Biochemist: The target is a Sphingomonadales protein, the putative auto-transporter adhesin head GIN domain-containing protein, possibly just one domain of it: MKRLALLLALAPAPTLAAERNYSVTDFDRIRIEGPYEVTLATGTNSRARAIGDQAALDRITIEVQAGMLKIHPNRSAWGGNPGAQSGPVKIELGTRALKGVAIVGSSRLAIDTVRGLKVDLSVSGSGRLDVAAVDVDSLVLASVGAGTIALGGTAKQLRATVQGSAALEAEGLRTDDAILAAETSGRIAFRTDRTARIAANGLGEVRIAGTADCTVTGSAADVHCGK

The starting nanobody is: QWQLVESGGGLVQAGGSLRLSCTASGFTGIIFIMGWYRQTAGNEREWVAFINSNGVPAYADSVKGRFTISRDNAKNTVYLQMNSLKPEDTAVYYCATLSFQGEGSRSWGQGTPVTVSS

Structure prediction before any mutation:
């Protein structure tokens, strides 16, 4: 008598990513504090959606105040290991136009395009800001700490401050006039074609492509401009 | 791990057309930005066109009206239809993605040469 014993393997229940949609008013500025993965589409309706573990989503505040969308952790976390973050949280944003971004902490933000007159982008901490293409008159960049700003496209005027071990990865950025204040061990690269004023006091490479008339000051030895 | 596989380059006469394609093989989910850069000898890469995950395109001024970008999210594939080609369009065309899988946010293909003869 042959009786086949069927071993039922209990598959672990999937830990499903939850979704949360946020009702947001119009915004043209973003401030992100914390360790999030954020995408922003411009030229579209204002929206915000988060994807992650339910516990991780319960720890996030997303709100708009005075035209600024703010993303940050709740301050009332209960128990557990603060260094053992839940799984990654992905946040999907949309807005019509963007004037400014501030990243404080370790978030990663990816933006498709930024068009406008003046745009301010900053990273404070170890985060990363990527913009696929800018098309602006005036671009103001600040990267302080260990983070990266990466972008391409065109800006008539560039003012950039890069400090610590932070990097500016902008080989695909073309500018007419640039002012750079650099005190970093990280790499800086972009293109300028008319004028460049470079103050460099760090150990990192500064590489400015294009035809600009360059003025270089400071103690840094690894500056290439006007090639 | 995943990789970008490009095709469709070649030699074409001025005024002609080419269609480039690029597939993100092995990527799970939808890539936020897919698109194309190009590079001529002795110059930096310049952006050509991008398309976001909702199918919204953006074009560099030098190609607007002549090039059309599209994507198939089910296949993680981006297409560049290049019409009314000029000798100035001669370059190596690189597929590019912007996502959060892997090191850094950006990934690049190996490049496909396009030559437009006059």

How does it sit?

Structural biologist: It lies mostly across the target's strands. Binder F32 and F100 cover the patch around target T39 and A110, while binder L98 and R106 meet target D130, the arginine through a salt bridge. Every structure and outcome here is computed, not measured.

Biochemist: What comes of swapping the binder's F to H at position 32 and F to E at position 100?

Structural biologist: That design underperforms badly in silico. Both phenyl rings, which rest against target T39 and A110, give way to polar groups, and the nanobody cannot be placed reliably. Lost hydrophobic cover may be responsible, but the swaps cannot be separated.

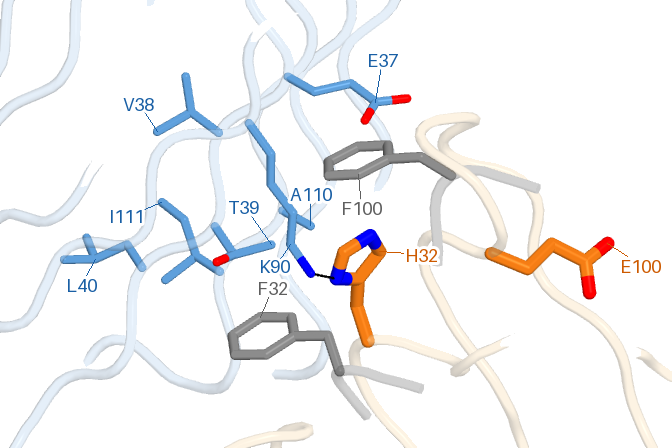
Binder F32H and F100E, with old side chains gray, new ones orange and target residues, including E37, T39 and A110, blue. Each close-up shows one of several predicted models, with close polar atoms joined by dashes; only those that persist from model to model count as bonds in the text.

Biochemist: And F to T at position 100 with R to I at position 106?

Structural biologist: It also underperforms by a wide margin. The swaps remove a ring spanning two target strands and the salt bridge to target D130. No dependable binding mode emerges to show which loss matters.

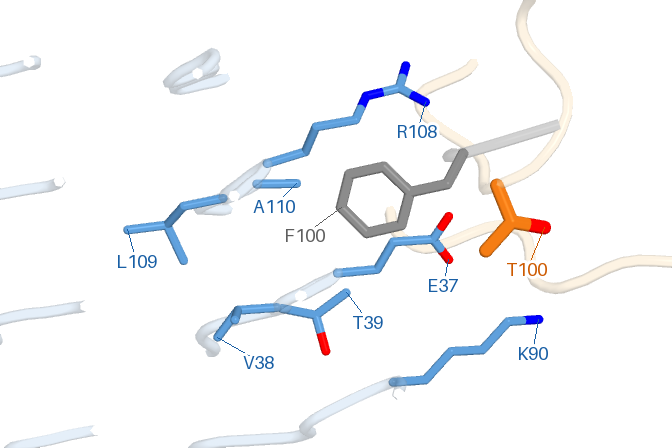
Binder F100T, overlaid on the earlier design's pose, with target E37, T39, R108 and A110.

Biochemist: What about F to I at position 32 with R to N at position 106?

Structural biologist: In silico, it falls far short. Isoleucine stays hydrophobic but lacks the flat ring, and asparagine cannot form the salt bridge. Either could matter, as the new placement is uncertain.

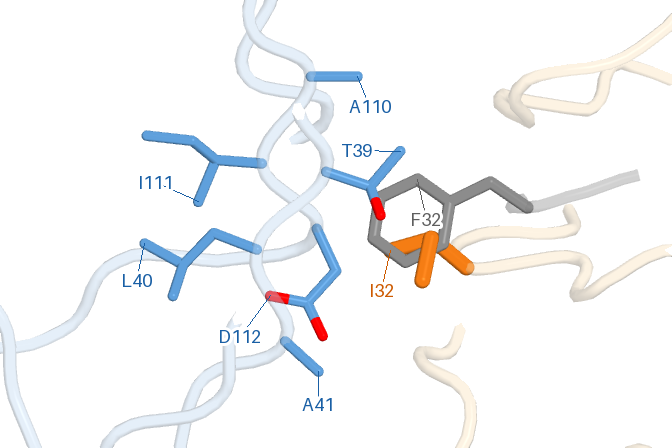
Binder F32I with target T39, A110 and I111.

Biochemist: How about V to N at position 56 with F to E at position 100?

Structural biologist: This outperforms the start in silico and becomes the parent sequence. Position 56 has no stable target contact either way. Binder E100 gives up the ring's packing against target R108 through A110 but keeps E37 through T39 and gains a salt bridge to target K90, which may compensate. Since glutamate is tolerated here, histidine 32 looks the likelier problem in the first design.

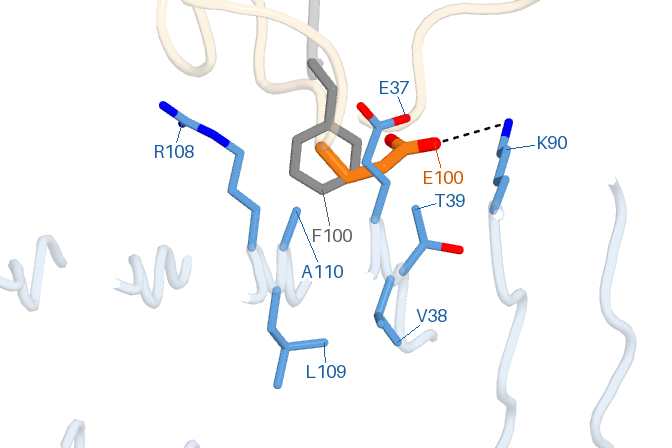
Binder F100E with target E37, T39, K90 and R108.

Biochemist: What of E to R at position 103 and G to Q at position 104?

Structural biologist: The pair outperforms the parent sequence in silico and is kept. Local contacts explain little: neither old residue engages the target steadily, nor does Q104, and R103 only grazes target R108. Elsewhere, binder Y37 gains a hydrogen bond to the backbone of target A132.

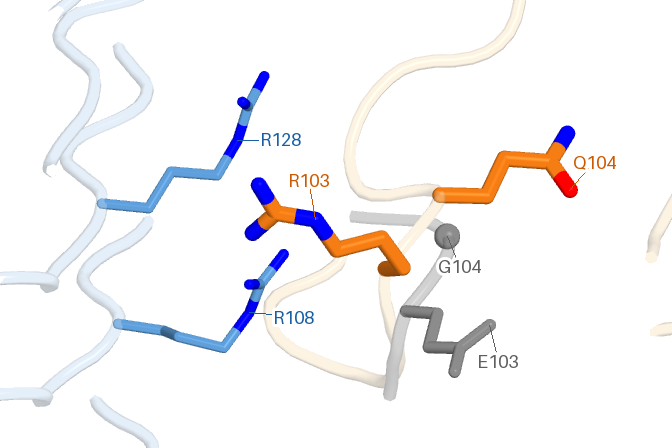
Binder E103R and G104Q with target R108 and R128.

Biochemist: And F to W at position 50 with Y to E at position 59?

Structural biologist: That underperforms heavily. Binder F50 nestles against target A132 and A133, whereas tryptophan hardly reaches them, perhaps being too bulky to settle there. Position 59 loses its backbone hydrogen bond to target R115, and binder E46 its salt bridge to target R174.

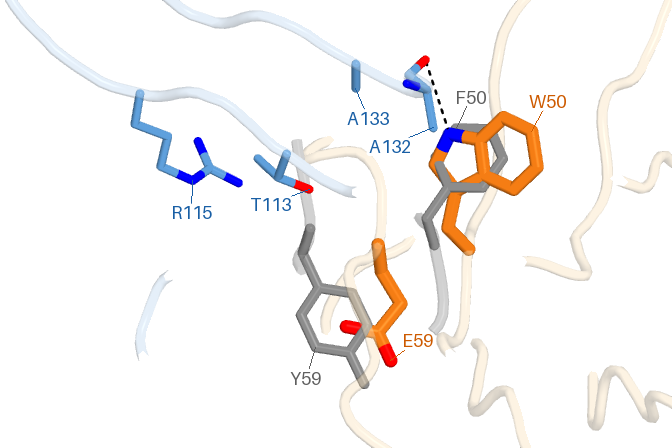
Binder F50W and Y59E with target R115, A132 and A133.

Biochemist: What happens with Q to G at position 101 and G to P at position 102?

Structural biologist: The design outperforms in silico, so both swaps carry forward. The new residues only brush target E37 and R108, and position 102 loses its backbone hydrogen bond to the latter. Binder Y37, however, now reaches target G152 and G153. Flexible glycine beside rigid proline may reshape the loop and let the framework settle.

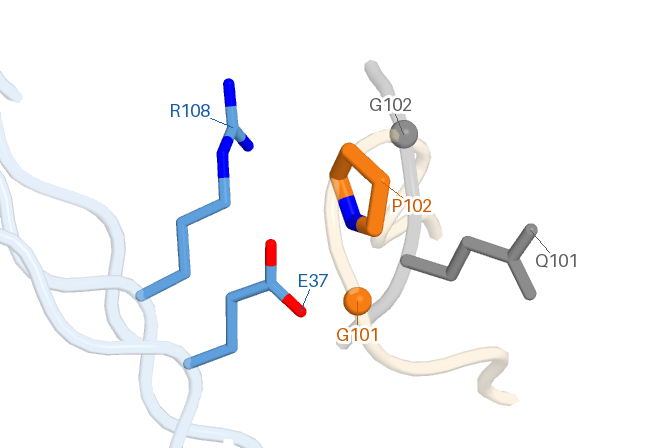
Binder Q101G and G102P with target E37 and R108.

Biochemist: And G to F at position 101 with Q to G at position 104?

Structural biologist: It underperforms sharply. In the current parent sequence, binder Q104 lies against target R108 and A110 and hydrogen-bonds to target D130 and the L109 backbone. Glycine keeps little of that, and binder F101's new contact with target K90 apparently cannot make up for it.

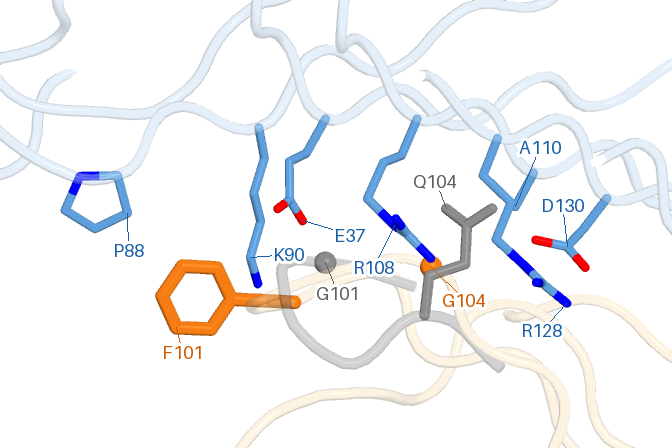
Binder G101F and Q104G with target K90, R108, A110 and D130.

Biochemist: How does F to Q at position 32 fare with A to T at position 58?

Structural biologist: Far below the parent sequence in silico. Glutamine keeps target T39 but loses A110 and I111, and the nanobody shifts. Position 58 touches target T113 either way, so the missing ring is the likelier cause.

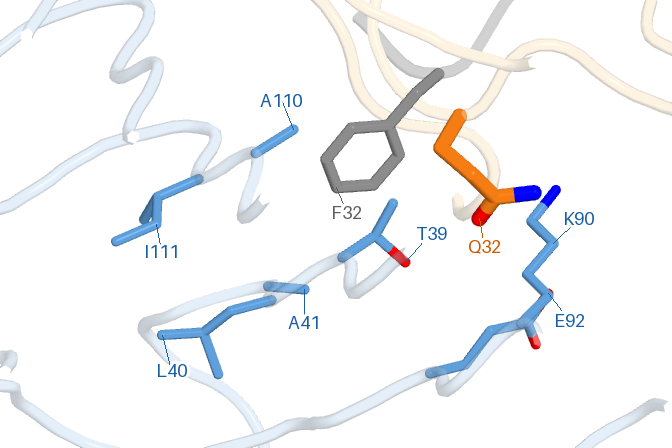
Binder F32Q with target T39, A110 and I111.

Biochemist: What about L to I at position 98 with R to D at position 106?

Structural biologist: This design greatly underperforms. Position 98 trades target A110 for A132. Binder R106 lies along target D130, A150 and L151 and bonds to the V131 backbone, while aspartate holds none of these, possibly because D130 repels it.

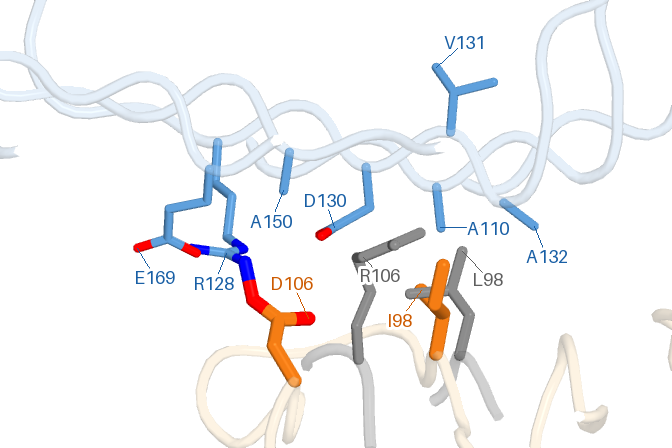
Binder L98I and R106D with target A110, D130, V131 and A150.

Biochemist: And F to S at position 32 with P to Y at position 102?

Structural biologist: The parent sequence far outperforms it in silico. Small, polar serine replaces the ring over target T39, A110 and I111, and the loop loses proline's constraint. With no trustworthy placement, the cause stays open.

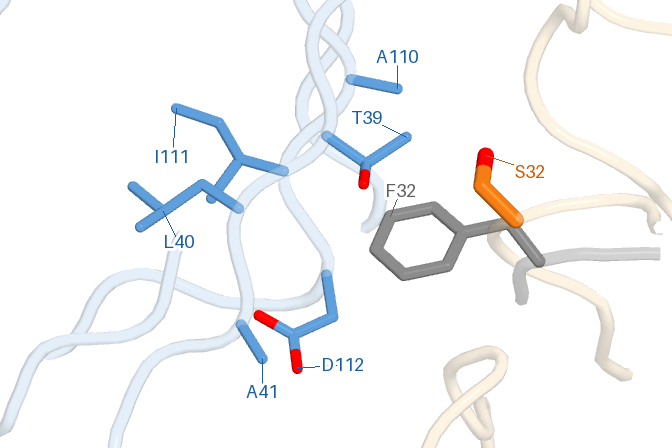
Binder F32S with target T39, A110 and I111.

Biochemist: What about L to I at position 98 with R to I at position 106?

Structural biologist: It comes out about level in silico, and the parent sequence stays. Binder I98 again reaches target A132, and I106 loses the backbone bond but still touches target D130 and A150. Only position 106 differs from the aspartate design, which pins that drop on aspartate. Nonpolar contact here may matter more than positive charge.

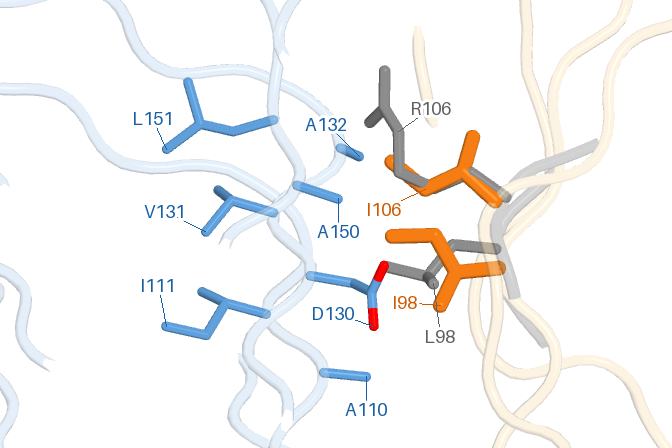
Binder L98I and R106I with target D130, A132 and A150.

Biochemist: And Y to F at position 59 with L to F at position 98?

Structural biologist: It underperforms severely, leaving no reliable arrangement. A ring may crowd leucine's spot against target A110 and D130. Binder Y59 bonds to target R115 through its backbone, which phenylalanine retains, though the lost hydroxyl could still matter.

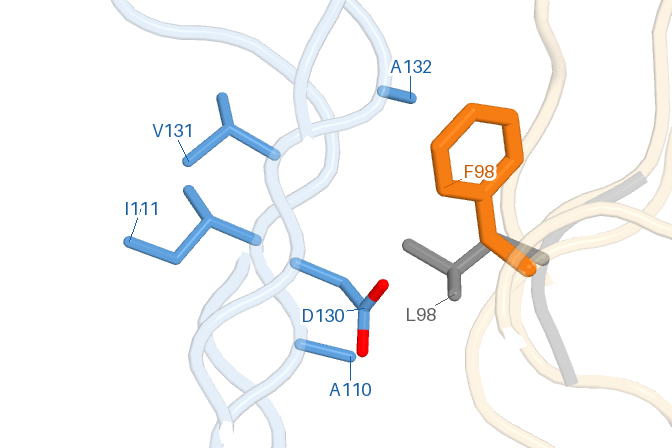
Binder L98F with target A110, D130 and A132.

Biochemist: What comes of A to S at position 58 with S to R at position 99?

Structural biologist: It outperforms the parent sequence in silico, and both swaps stay. Binder S58 keeps alanine's contact with target T113 and adds a hydrogen bond. Position 99 has no lasting contact before or after, while binder R106 gains a bond to the backbone of target E169. Either swap could contribute.

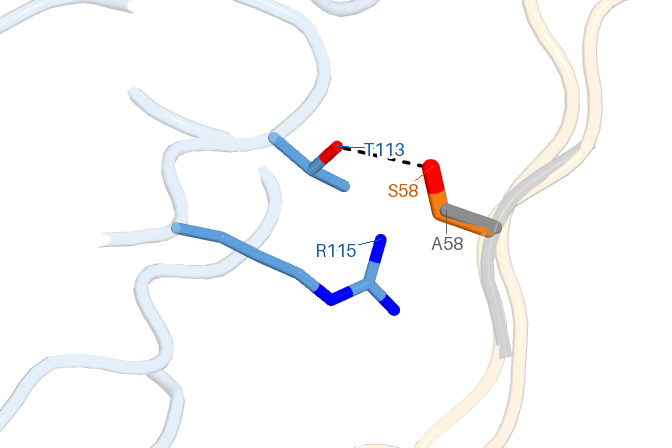
Binder A58S with target T113 and R115.

Biochemist: Which design is best overall?

Structural biologist: That one, which far outperforms the start in silico, with a confidently predicted interface. It carries N56, S58, R99, E100, G101, P102, R103 and Q104: QWQLVESGGGLVQAGGSLRLSCTASGFTGIIFIMGWYRQTAGNEREWVAFINSNGNPSYADSVKGRFTISRDNAKNTVYLQMNSLKPEDTAVYYCATLREGPRQSRSWGQGTPVTVSS

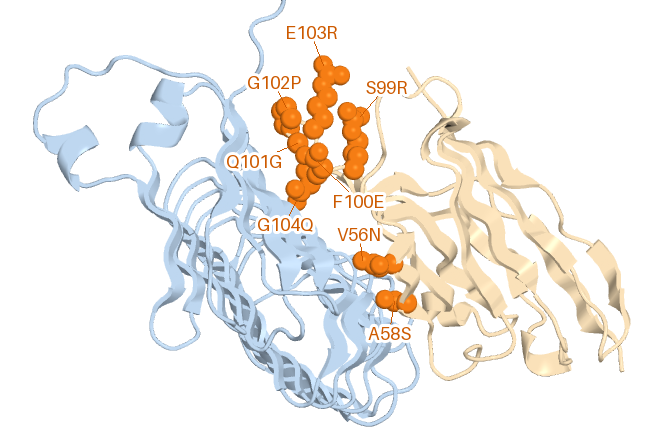
The final complex, with the target pale blue, the binder pale orange and side chains that differ from the start as orange spheres.

Biochemist: So what does this target want from a binder?

Structural biologist: The predictions favor hydrophobic cover over its small side chains: phenylalanine at binder position 32 against target T39, A110 and I111, phenylalanine at 50 against target A132 and A133, and an aliphatic residue at 98. Around these they favor hydrogen bonding, with binder Q104 at target D130, binder S58 at target T113 and binder Y37 at the target backbone. Position 106 suits arginine and can tolerate isoleucine, and the loop does well with E100, G101 and P102.

Because the swaps come in pairs, most single preferences are inferences. The predictions argue most clearly against aspartate at 106, and also disfavor designs that replace F32, strip Q104's side chain or enlarge positions 50 or 98.